The target is a histidine phosphatase family protein from Alteromonadaceae, possibly a single domain of it.

Target sequence: MLKTLLTLLLLSLTQPLWAAEYNLYLLRHAEKQDDGSKDPSLTDDGRQQGLRLARLLQHGDIQRIYSTDYRRTRETVAALSELTGIDVQVYDPSDLNTFARALQQRGENAVIVGHSNTTPQLIGILGGEAKAMSESDYGDLYQLQIHQSNVITVHLSL

Its site is a polar pocket of arginines and histidines, bordered by loops. We approach it with a helical minibinder of 66 residues.

Starting binder sequence: QQQQQFQQLLDELRSGRFTAESMQQLVDLVEQNGGEEMMRQIRAISSDAADQVEARLERRRRRRQQ

Co-folded model of the target and the binder:
Amino acid sequence: MLKTLLTLLLLSLTQPLWAAEYNLYLLRHAEKQDDGSKDPSLTDDGRQQGLRLARLLQHGDIQRIYSTDYRRTRETVAALSELTGIDVQVYDPSDLNTFARALQQRGENAVIVGHSNTTPQLIGILGGEAKAMSESDYGDLYQLQIHQSNVITVHLSL
Amino acid sequence: QQQQQFQQLLDELRSGRFTAESMQQLVDLVEQNGGEEMMRQIRAISSDAADQVEARLERRRRRRQQ
């Protein structure tokens, strides 16, 4: 009797106190060329960052991939899109509040690539925490673990 | 006043405190002031932000031509 009650108590203590209903993975685009173009492609190092993203998330039950409409953002998720078979959907970074509400209403595991000035803003709107991103900062990936209105931010490196 | 506002917006951009309101104000300043020097300064801090300013200005120009 006492051993059974202690076992049930220990099992309840080992249960996760909180489990995510879905995850949002947010990042700035990978390293871009500095070639004077208005819409530069990624560098070789940037493409390797995209491959690391794809390897990290290919088994993450990703349901949606979102990008702004720039070569550097689309290219950042190209390998993930190919490995998962999920098409990239374009979003408008000029109205992040509406986009955040749509993400929350869908409640799906998603990857969202954006920019140094918009990705931290979107993370904040979603209830997460992100540090400022400078022009030279690449490789930061923010995982927002979401359960109802509760959000846990996990900061990863690619 | 406008020069001081512009420098404040650049500081927000450098520090990551840059918001949608900040972007709107920045676009307004560039539009009002003929903007080549301002665009150079924005791009030196964030090419991402500079591209977004240019895109918003282009959308405003198209709307005025309707």
């Amino acid at each position: 009797m006492l051993k059974t009650l202690l076992t049930l108590l220990l099992l309840s203590l080992t249960q996760p106190l909180w489990a995510a209903e879905y995850n949002l993975y947010l990042l700035r685009h990978a390293e871009k060329q500095d070639d004077g173009s208005k819409d530069p492609s990624l560098t070789d190092d940037g493409r390797q960052q995209g491959l690391r993203l794809a390897r990290l998330l290919q088994h993450g039950d990703i349901q949606r991939i979102y990008s702004t409409d720039y070569r550097r953002t689309r290219e950042t998720v190209a390998a993930l899109s190919e490995l998962t078979g999920i098409d990239v959907q374009v979003y408008d970074p000029s109205d992040l509040n509406t986009f955040a509400r749509a993400l929350q209403q869908r409640g799906e595991n998603a990857v969202i690539v954006g920019h140094s000035n918009t990705t931290p803003q979107l993370i904040g709107i979603l209830g997460g925490e992100a540090k400022a991103m400078s022009e030279s900062d690449y490789g930061d990936l923010y995982q927002l673990q979401i359960h109802q209105s509760n959000v846990i931010t996990v900061h990863l490196s690619l | 006043q406008q020069q001081q506002q512009f420098q404040q917006l650049l500081d927000e951009l450098r520090s990551g405190r840059f918001t949608a309101e900040s972007m709107q104000q920045l676009v307004d300043l560039v539009e009002q002031n003929g903007g080549e020097e301002m665009m150079r300064q924005i791009r030196a801090i964030s090419s991402d932000a500079a591209d977004q300013v240019e895109a918003r200005l282009e959308r405003r120009r198209r709307r005025r031509q309707q």

Nothing here has been made or tested in a laboratory; all structures and binding effects are computed. Each variant changes the binder and is compared with the baseline, the best design so far.

What happens with p.Asp48Glu and p.Gln52Arg, both in helix 4? Asp48 forms salt bridges with the target's Arg28 and Arg72 and hydrogen bonds with its His29, His115 and Ser116. Gln52 hydrogen-bonds to the target's Asn117.

Result: A large predicted loss, with no reliable placement of the binder. A longer acid may misfit the pocket, or the new arginine may be repelled by it; this variant cannot tell us which.

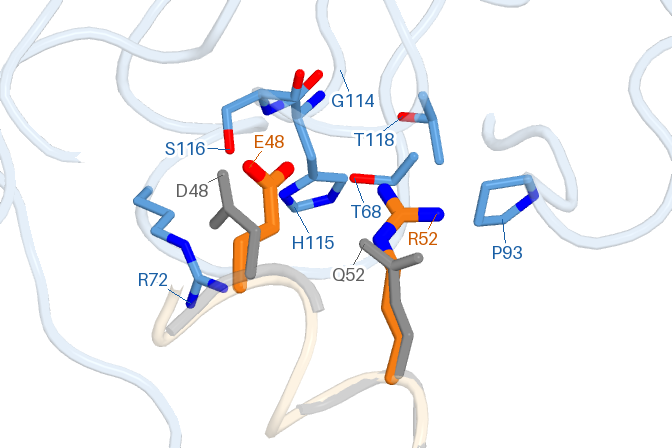
p.Asp48Glu and p.Gln52Arg laid onto the baseline pose near target Arg72, His115 and Ser116, with old side chains gray, new ones orange and target residues blue. Dashes in these pictures mark polar contacts in a single prediction; a bond that most other predictions lack is treated as absent in the text.

How does the binder take p.Leu13Ala, p.Phe18Tyr, p.Ile45Ser and p.Asp51Lys? Leu13 and Phe18 graze the target's Asn117, Phe18 also its Gln121, and Ile45 its Glu135. Asp51 rests on the target's Tyr70 and pairs with its Arg72.

Result: Predicted affinity is far lower, and the pose becomes uncertain. Reversing the charge beside Arg72 is a plausible cause, though any of the changes could contribute.

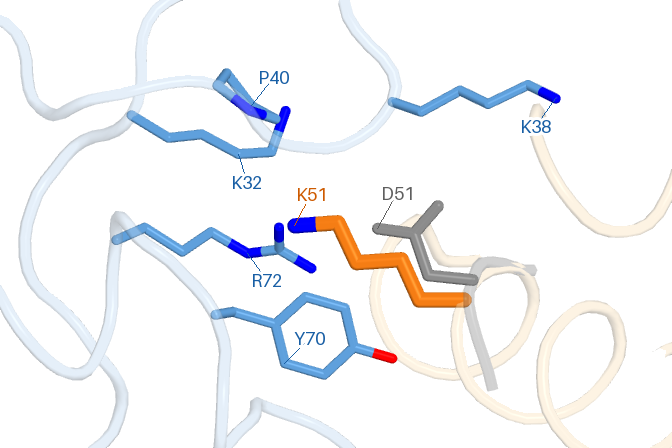
p.Asp51Lys laid onto the baseline pose near target Tyr70 and Arg72.

And p.Ser15Lys with p.Asp51Pro? Ser15, in helix 1, only brushes the target's Ala132, while Asp51 has its salt bridge to Arg72.

Result: The pair is predicted to diminish binding sharply, leaving no trustworthy pose. Proline lacks a backbone amide hydrogen and may distort helix 4, although its effect is not isolated.

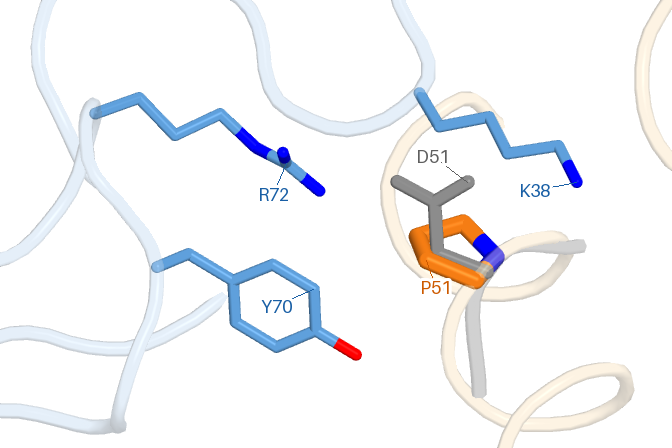
p.Asp51Pro laid onto the baseline pose near target Lys38, Tyr70 and Arg72.

What of p.Ile45Arg, p.Ser47Val, p.Asp48Trp and p.Asp51Glu? Ile45 lightly touches the target's Glu135, Ser47 hydrogen-bonds to its Lys32 and Glu135, and both aspartates pair with its Arg72.

Result: The predicted loss is large, and no dependable complex emerges. A bulky, uncharged tryptophan seems ill suited to the pocket, but it is only one suspect.

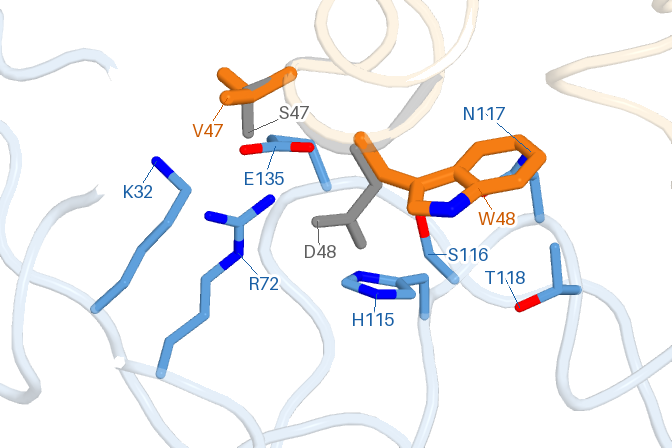
p.Asp48Trp and p.Ser47Val laid onto the baseline pose near target Lys32, Arg72, His115 and Glu135.

Suppose we make p.Ala49His alone? Ala49, in helix 4, just reaches the target's Asn117.

Result: Predicted affinity falls steeply, and the binder has no settled position. The ring may lack room in this design, though alanine's faint contact does little to explain so large an effect.

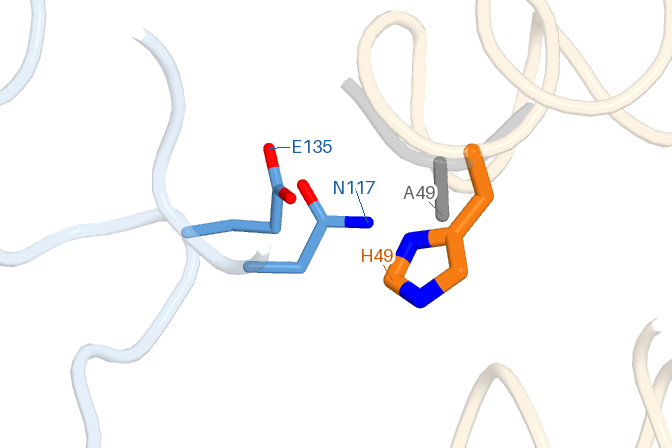
p.Ala49His near target Asn117 and Glu135.

What does p.Gly16Asn do? Gly16 sits in the loop after helix 1, skimming the target's Ala132.

Result: A predicted gain, and the variant becomes the baseline. Asn16 hydrogen-bonds to the backbone of the target's Ala130. Its amide probably helps by supplying a polar contact where glycine has no side chain.

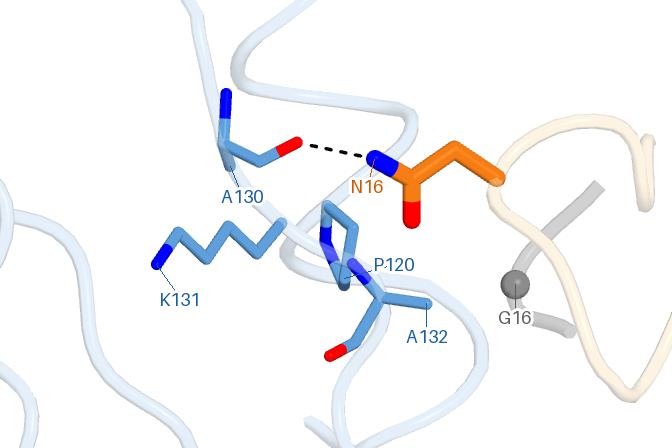
p.Gly16Asn near target Ala130, Lys131 and Ala132.

Where do p.Ser47Asp, p.Asp51Ser and p.Gln52Leu take us? Ser47 bonds to the target's Lys32 and Glu135, Asp51 to its Arg72, and Gln52 to its Asn117.

Result: Together they are predicted to boost binding, and all are kept. The pose shifts. Asp47 forms a salt bridge with Lys32, despite the target's nearby Asp34, and its backbone bonds to Arg72. Ser51 hydrogen-bonds with Tyr70 and Arg72, and Leu52 lies against the target's Pro93 and Thr118.

Elsewhere, binder Arg43 meets target Lys38, binder Ser46 trades target Ser116 for Glu135, and Asn16 and Ala49 lose their contacts with Ala130 and Asn117. A relocated acid and new nonpolar packing may both help, but the credit cannot be divided.

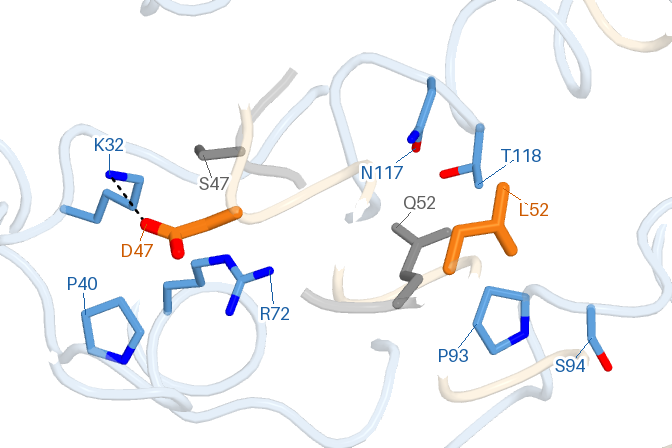
p.Ser47Asp and p.Gln52Leu near target Lys32, Arg72, Pro93 and Thr118.

How about p.Asp48Thr? Asp48 still engages the target's Arg28, Arg72, His29, His115 and Ser116, and its backbone now bonds to Asn117.

Result: This single change brings a large predicted loss and no credible pose. Threonine can hydrogen-bond, but presumably cannot replace a negative charge held between arginines.

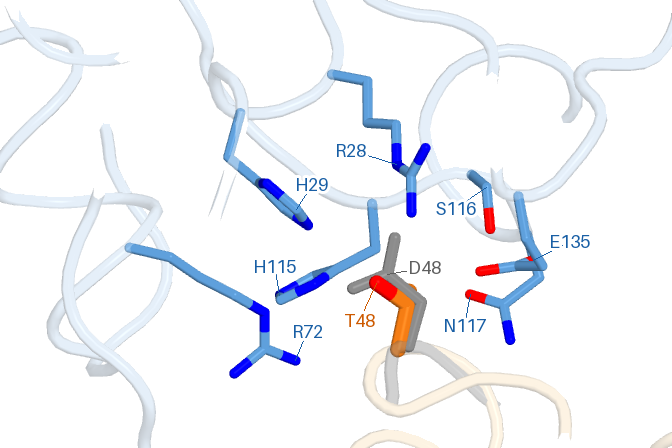
p.Asp48Thr laid onto the baseline pose near target Arg28, His29, Arg72 and His115.

What follows from p.Phe18Ala and p.Ala20Pro? Phe18, in a loop, now has no lasting contact with the target, and Ala20, in helix 2, grazes the target's Gln121.

Result: Predicted affinity is higher, so both join the baseline. Ala18 stays clear of the target and Pro20 likewise grazes Gln121, so contacts do not explain the gain. Proline often suits the start of a helix and might steady the binder.

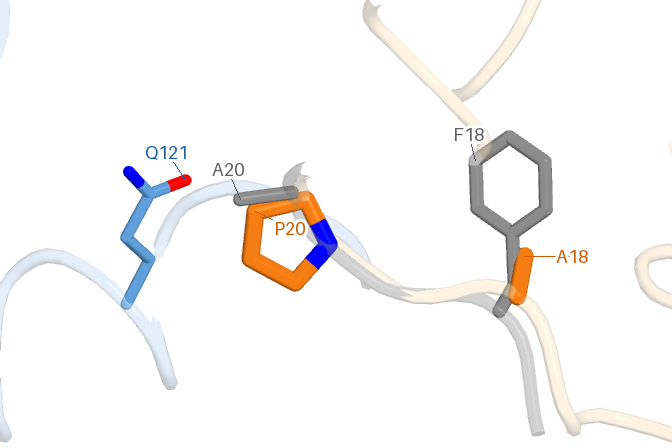
p.Ala20Pro and p.Phe18Ala near target Gln121.

What if we introduce p.Arg56Met? Arg56, further along helix 4, leans on the target's Ser94.

Result: The change is predicted to boost binding and is carried forward. Met56 leans on the same serine. A long, flexible side chain may pack better here without a charge that prefers water.

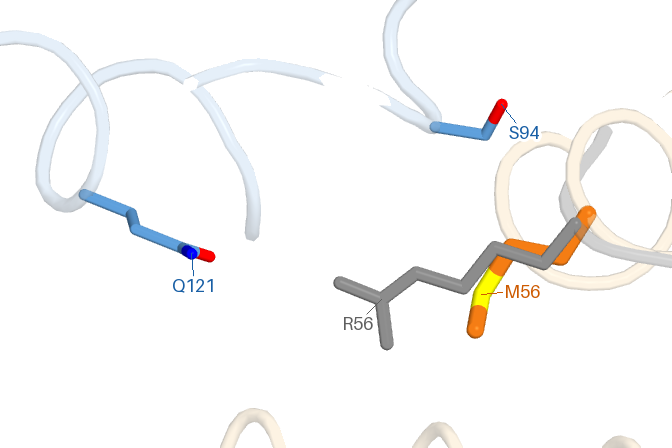
p.Arg56Met near target Ser94 and Gln121.

How does p.Leu52Ala compare? In this baseline, Leu52 sits against the target's Asn117 and Thr118.

Result: Predicted affinity is lower, and leucine stays. Ala52 scarcely reaches Asn117, and the bond from the binder's Asp48 backbone to that residue disappears. A methyl group is probably too small to cover this patch.

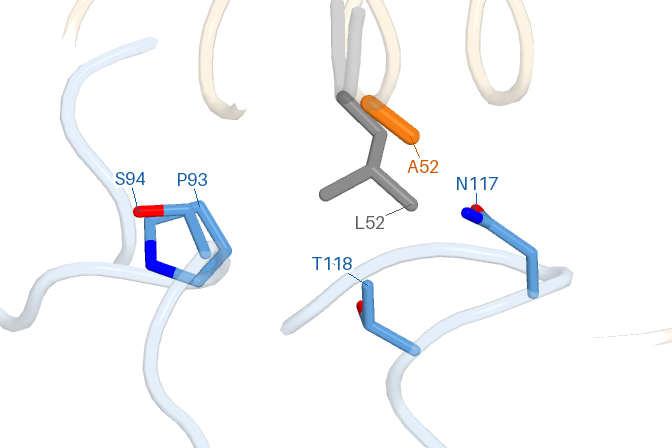
p.Leu52Ala near target Pro93, Ser94, Asn117 and Thr118.

What does p.Asp48Glu do by itself? Asp48 retains its salt bridges to the target's Arg28 and Arg72 and its bonds to His29, His115 and Ser116.

Result: A large predicted loss, with the pose left unresolved. Glutamate keeps the charge but adds a methylene, so the pocket appears to select for length as well. This change could account for the first variant's loss without Arg52.

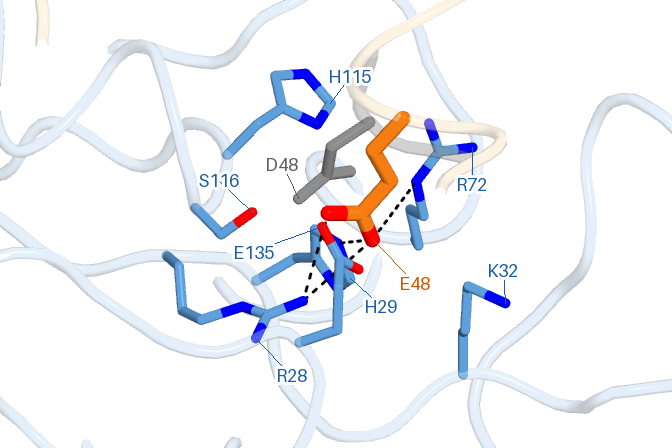
p.Asp48Glu near target Arg28, His29, Arg72 and His115.

And p.Thr19Asn? Thr19 lies in the loop before helix 2, with no persistent target contact.

Result: Predicted affinity is essentially unchanged, and the baseline stands. Asn19 also stays off the target, so one small polar residue seems to serve as well as the other.

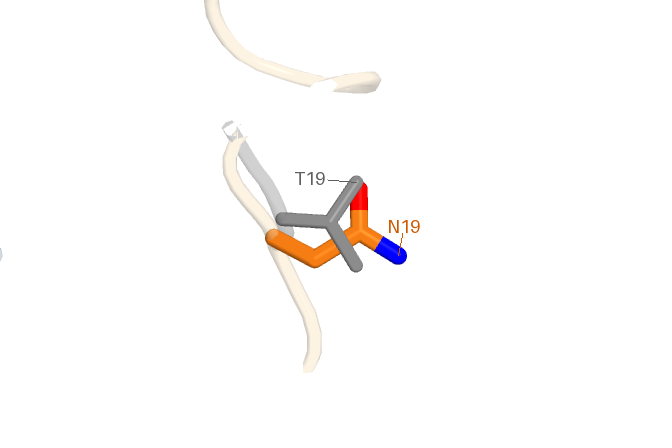
p.Thr19Asn, with no target residue close enough to draw.

What comes of p.Asp47Ser with p.Arg63Gln? Asp47 pairs with the target's Lys32, and its backbone bonds to Arg72. Arg63, near the end of helix 4, has no regular partner on the target.

Result: The pair is predicted to diminish binding and is dropped. Ser47 keeps the packing on Lys32 and the backbone bond but loses the salt bridge, while Gln63 remains free. The missing charge pair is the likelier cause, though it is not tested alone.

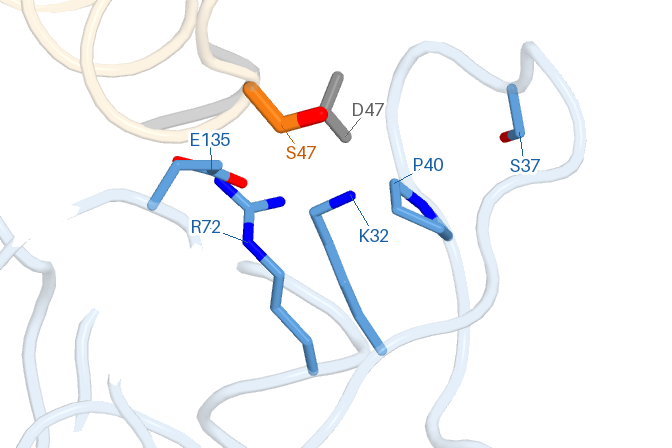
p.Asp47Ser near target Lys32, Ser37 and Arg72.

How does p.Leu52Asp fare? Again we replace the leucine covering the target's Asn117 and Thr118.

Result: A predicted loss, so the baseline holds. Asp52 touches and hydrogen-bonds to Asn117 but leaves Thr118. The binder's Asp48 gains packing on target His29 and loses its backbone bond to Asn117. Taken with alanine, this suggests that nonpolar bulk is worth more here than a new hydrogen bond.

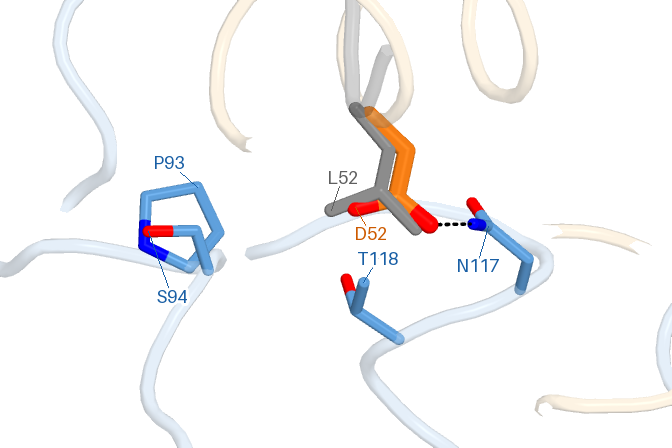
p.Leu52Asp near target Pro93, Asn117 and Thr118.

What about p.Ala55Thr? Ala55, in helix 4, rests against the target's Pro93.

Result: Predicted affinity is much lower, and alanine is retained. Thr55 still meets Pro93 and adds a hydrogen bond to the target's Tyr70, while the salt bridge to target Asp92 passes from binder Arg62 to Arg59. These contacts hardly explain the drop; perhaps a branched side chain crowds the spot or strains the helix.

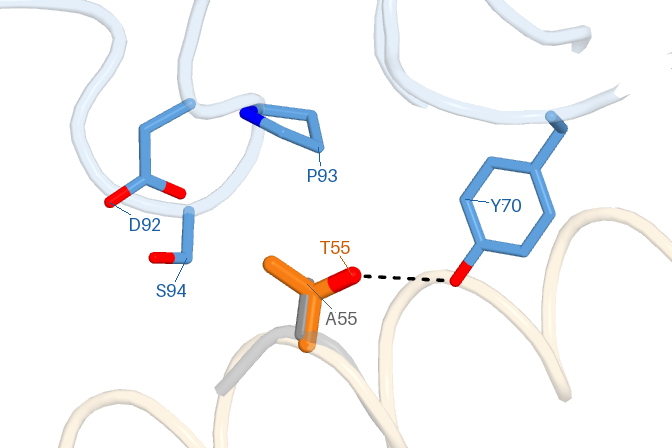
p.Ala55Thr near target Tyr70, Asp92 and Pro93.

What happens when we combine p.Leu13Ile, p.Glu21Gln, p.Val27Ala and p.Ala49His? Leu13 in helix 1 and Glu21 and Val27 in helix 2 have no stable target contacts, while Ala49 brushes the target's Asn117.

Result: A predicted gain, and all four enter the baseline. His49 packs against Asn117, and the other three remain off the target. Binder Leu52 moves from Asn117 to target Ser94, Glu54 bonds to target Tyr70, and Asp48 loses its backbone bond to Asn117. Histidine alone gave a large predicted loss in the starting design, so the shifted pose or the other changes may now accommodate it. We cannot credit it alone.

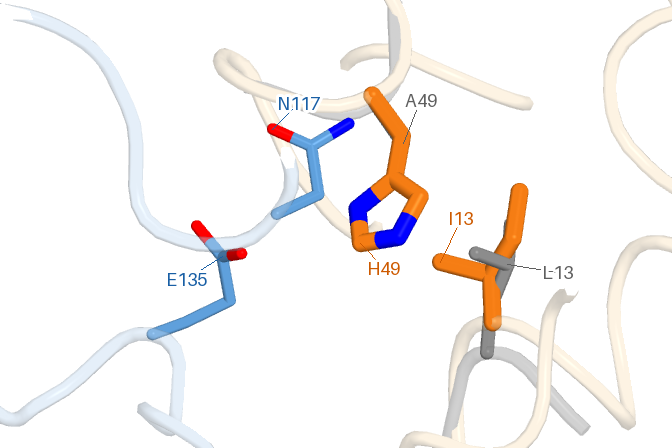
p.Ala49His and p.Leu13Ile, with target Asn117 and Glu135.

This variant is the best overall, with a confidently modelled interface and far higher predicted affinity than the start.

Final binder sequence: QQQQQFQQLLDEIRSNRATPQSMQQLADLVEQNGGEEMMRQIRAISDDHASLVEAMLERRRRRRQQ

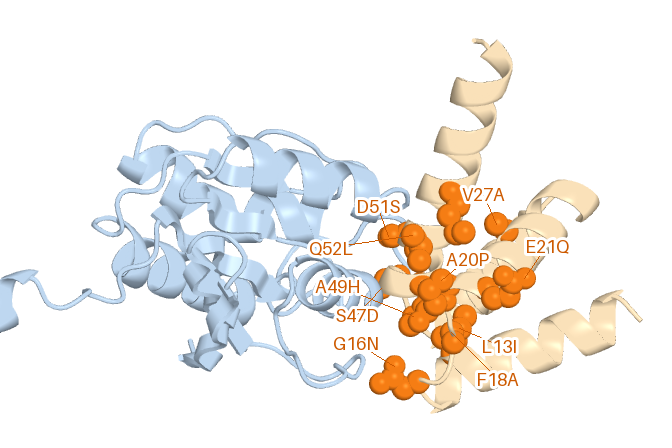
The whole final complex, with the target pale blue, the binder pale orange and side chains that differ from the start as orange spheres.

So what does this target want? Above all, the predictions favor a helix that places aspartate at binder position 48, among the target's Arg28, Arg72, His29, His115 and Ser116. Around it they favor an acid at 47 for target Lys32, leucine at 52 over Ser94 and Thr118, a small alanine at 55 against Pro93, and methionine at 56 on Ser94. Serine at 51, beside Tyr70 and Arg72, and histidine at 49, on Asn117, are favored only in combination with other changes.

At the edges of the final model, binder Asn16 bonds to the backbone of target Met133, Ser46 to Glu135 and Glu54 to Tyr70. Binder Arg59 and Arg62 pair with target Asp95 and Asp92, and Glu36 with Lys38.

The predictions argue against lengthening or neutralizing Asp48, putting alanine or aspartate at 52, and putting threonine at 55. Lysine, proline and glutamate at 51 are suspect, though none is tried alone. An added hydrogen bond need not raise predicted affinity: the side chain apparently has to fit its place as well.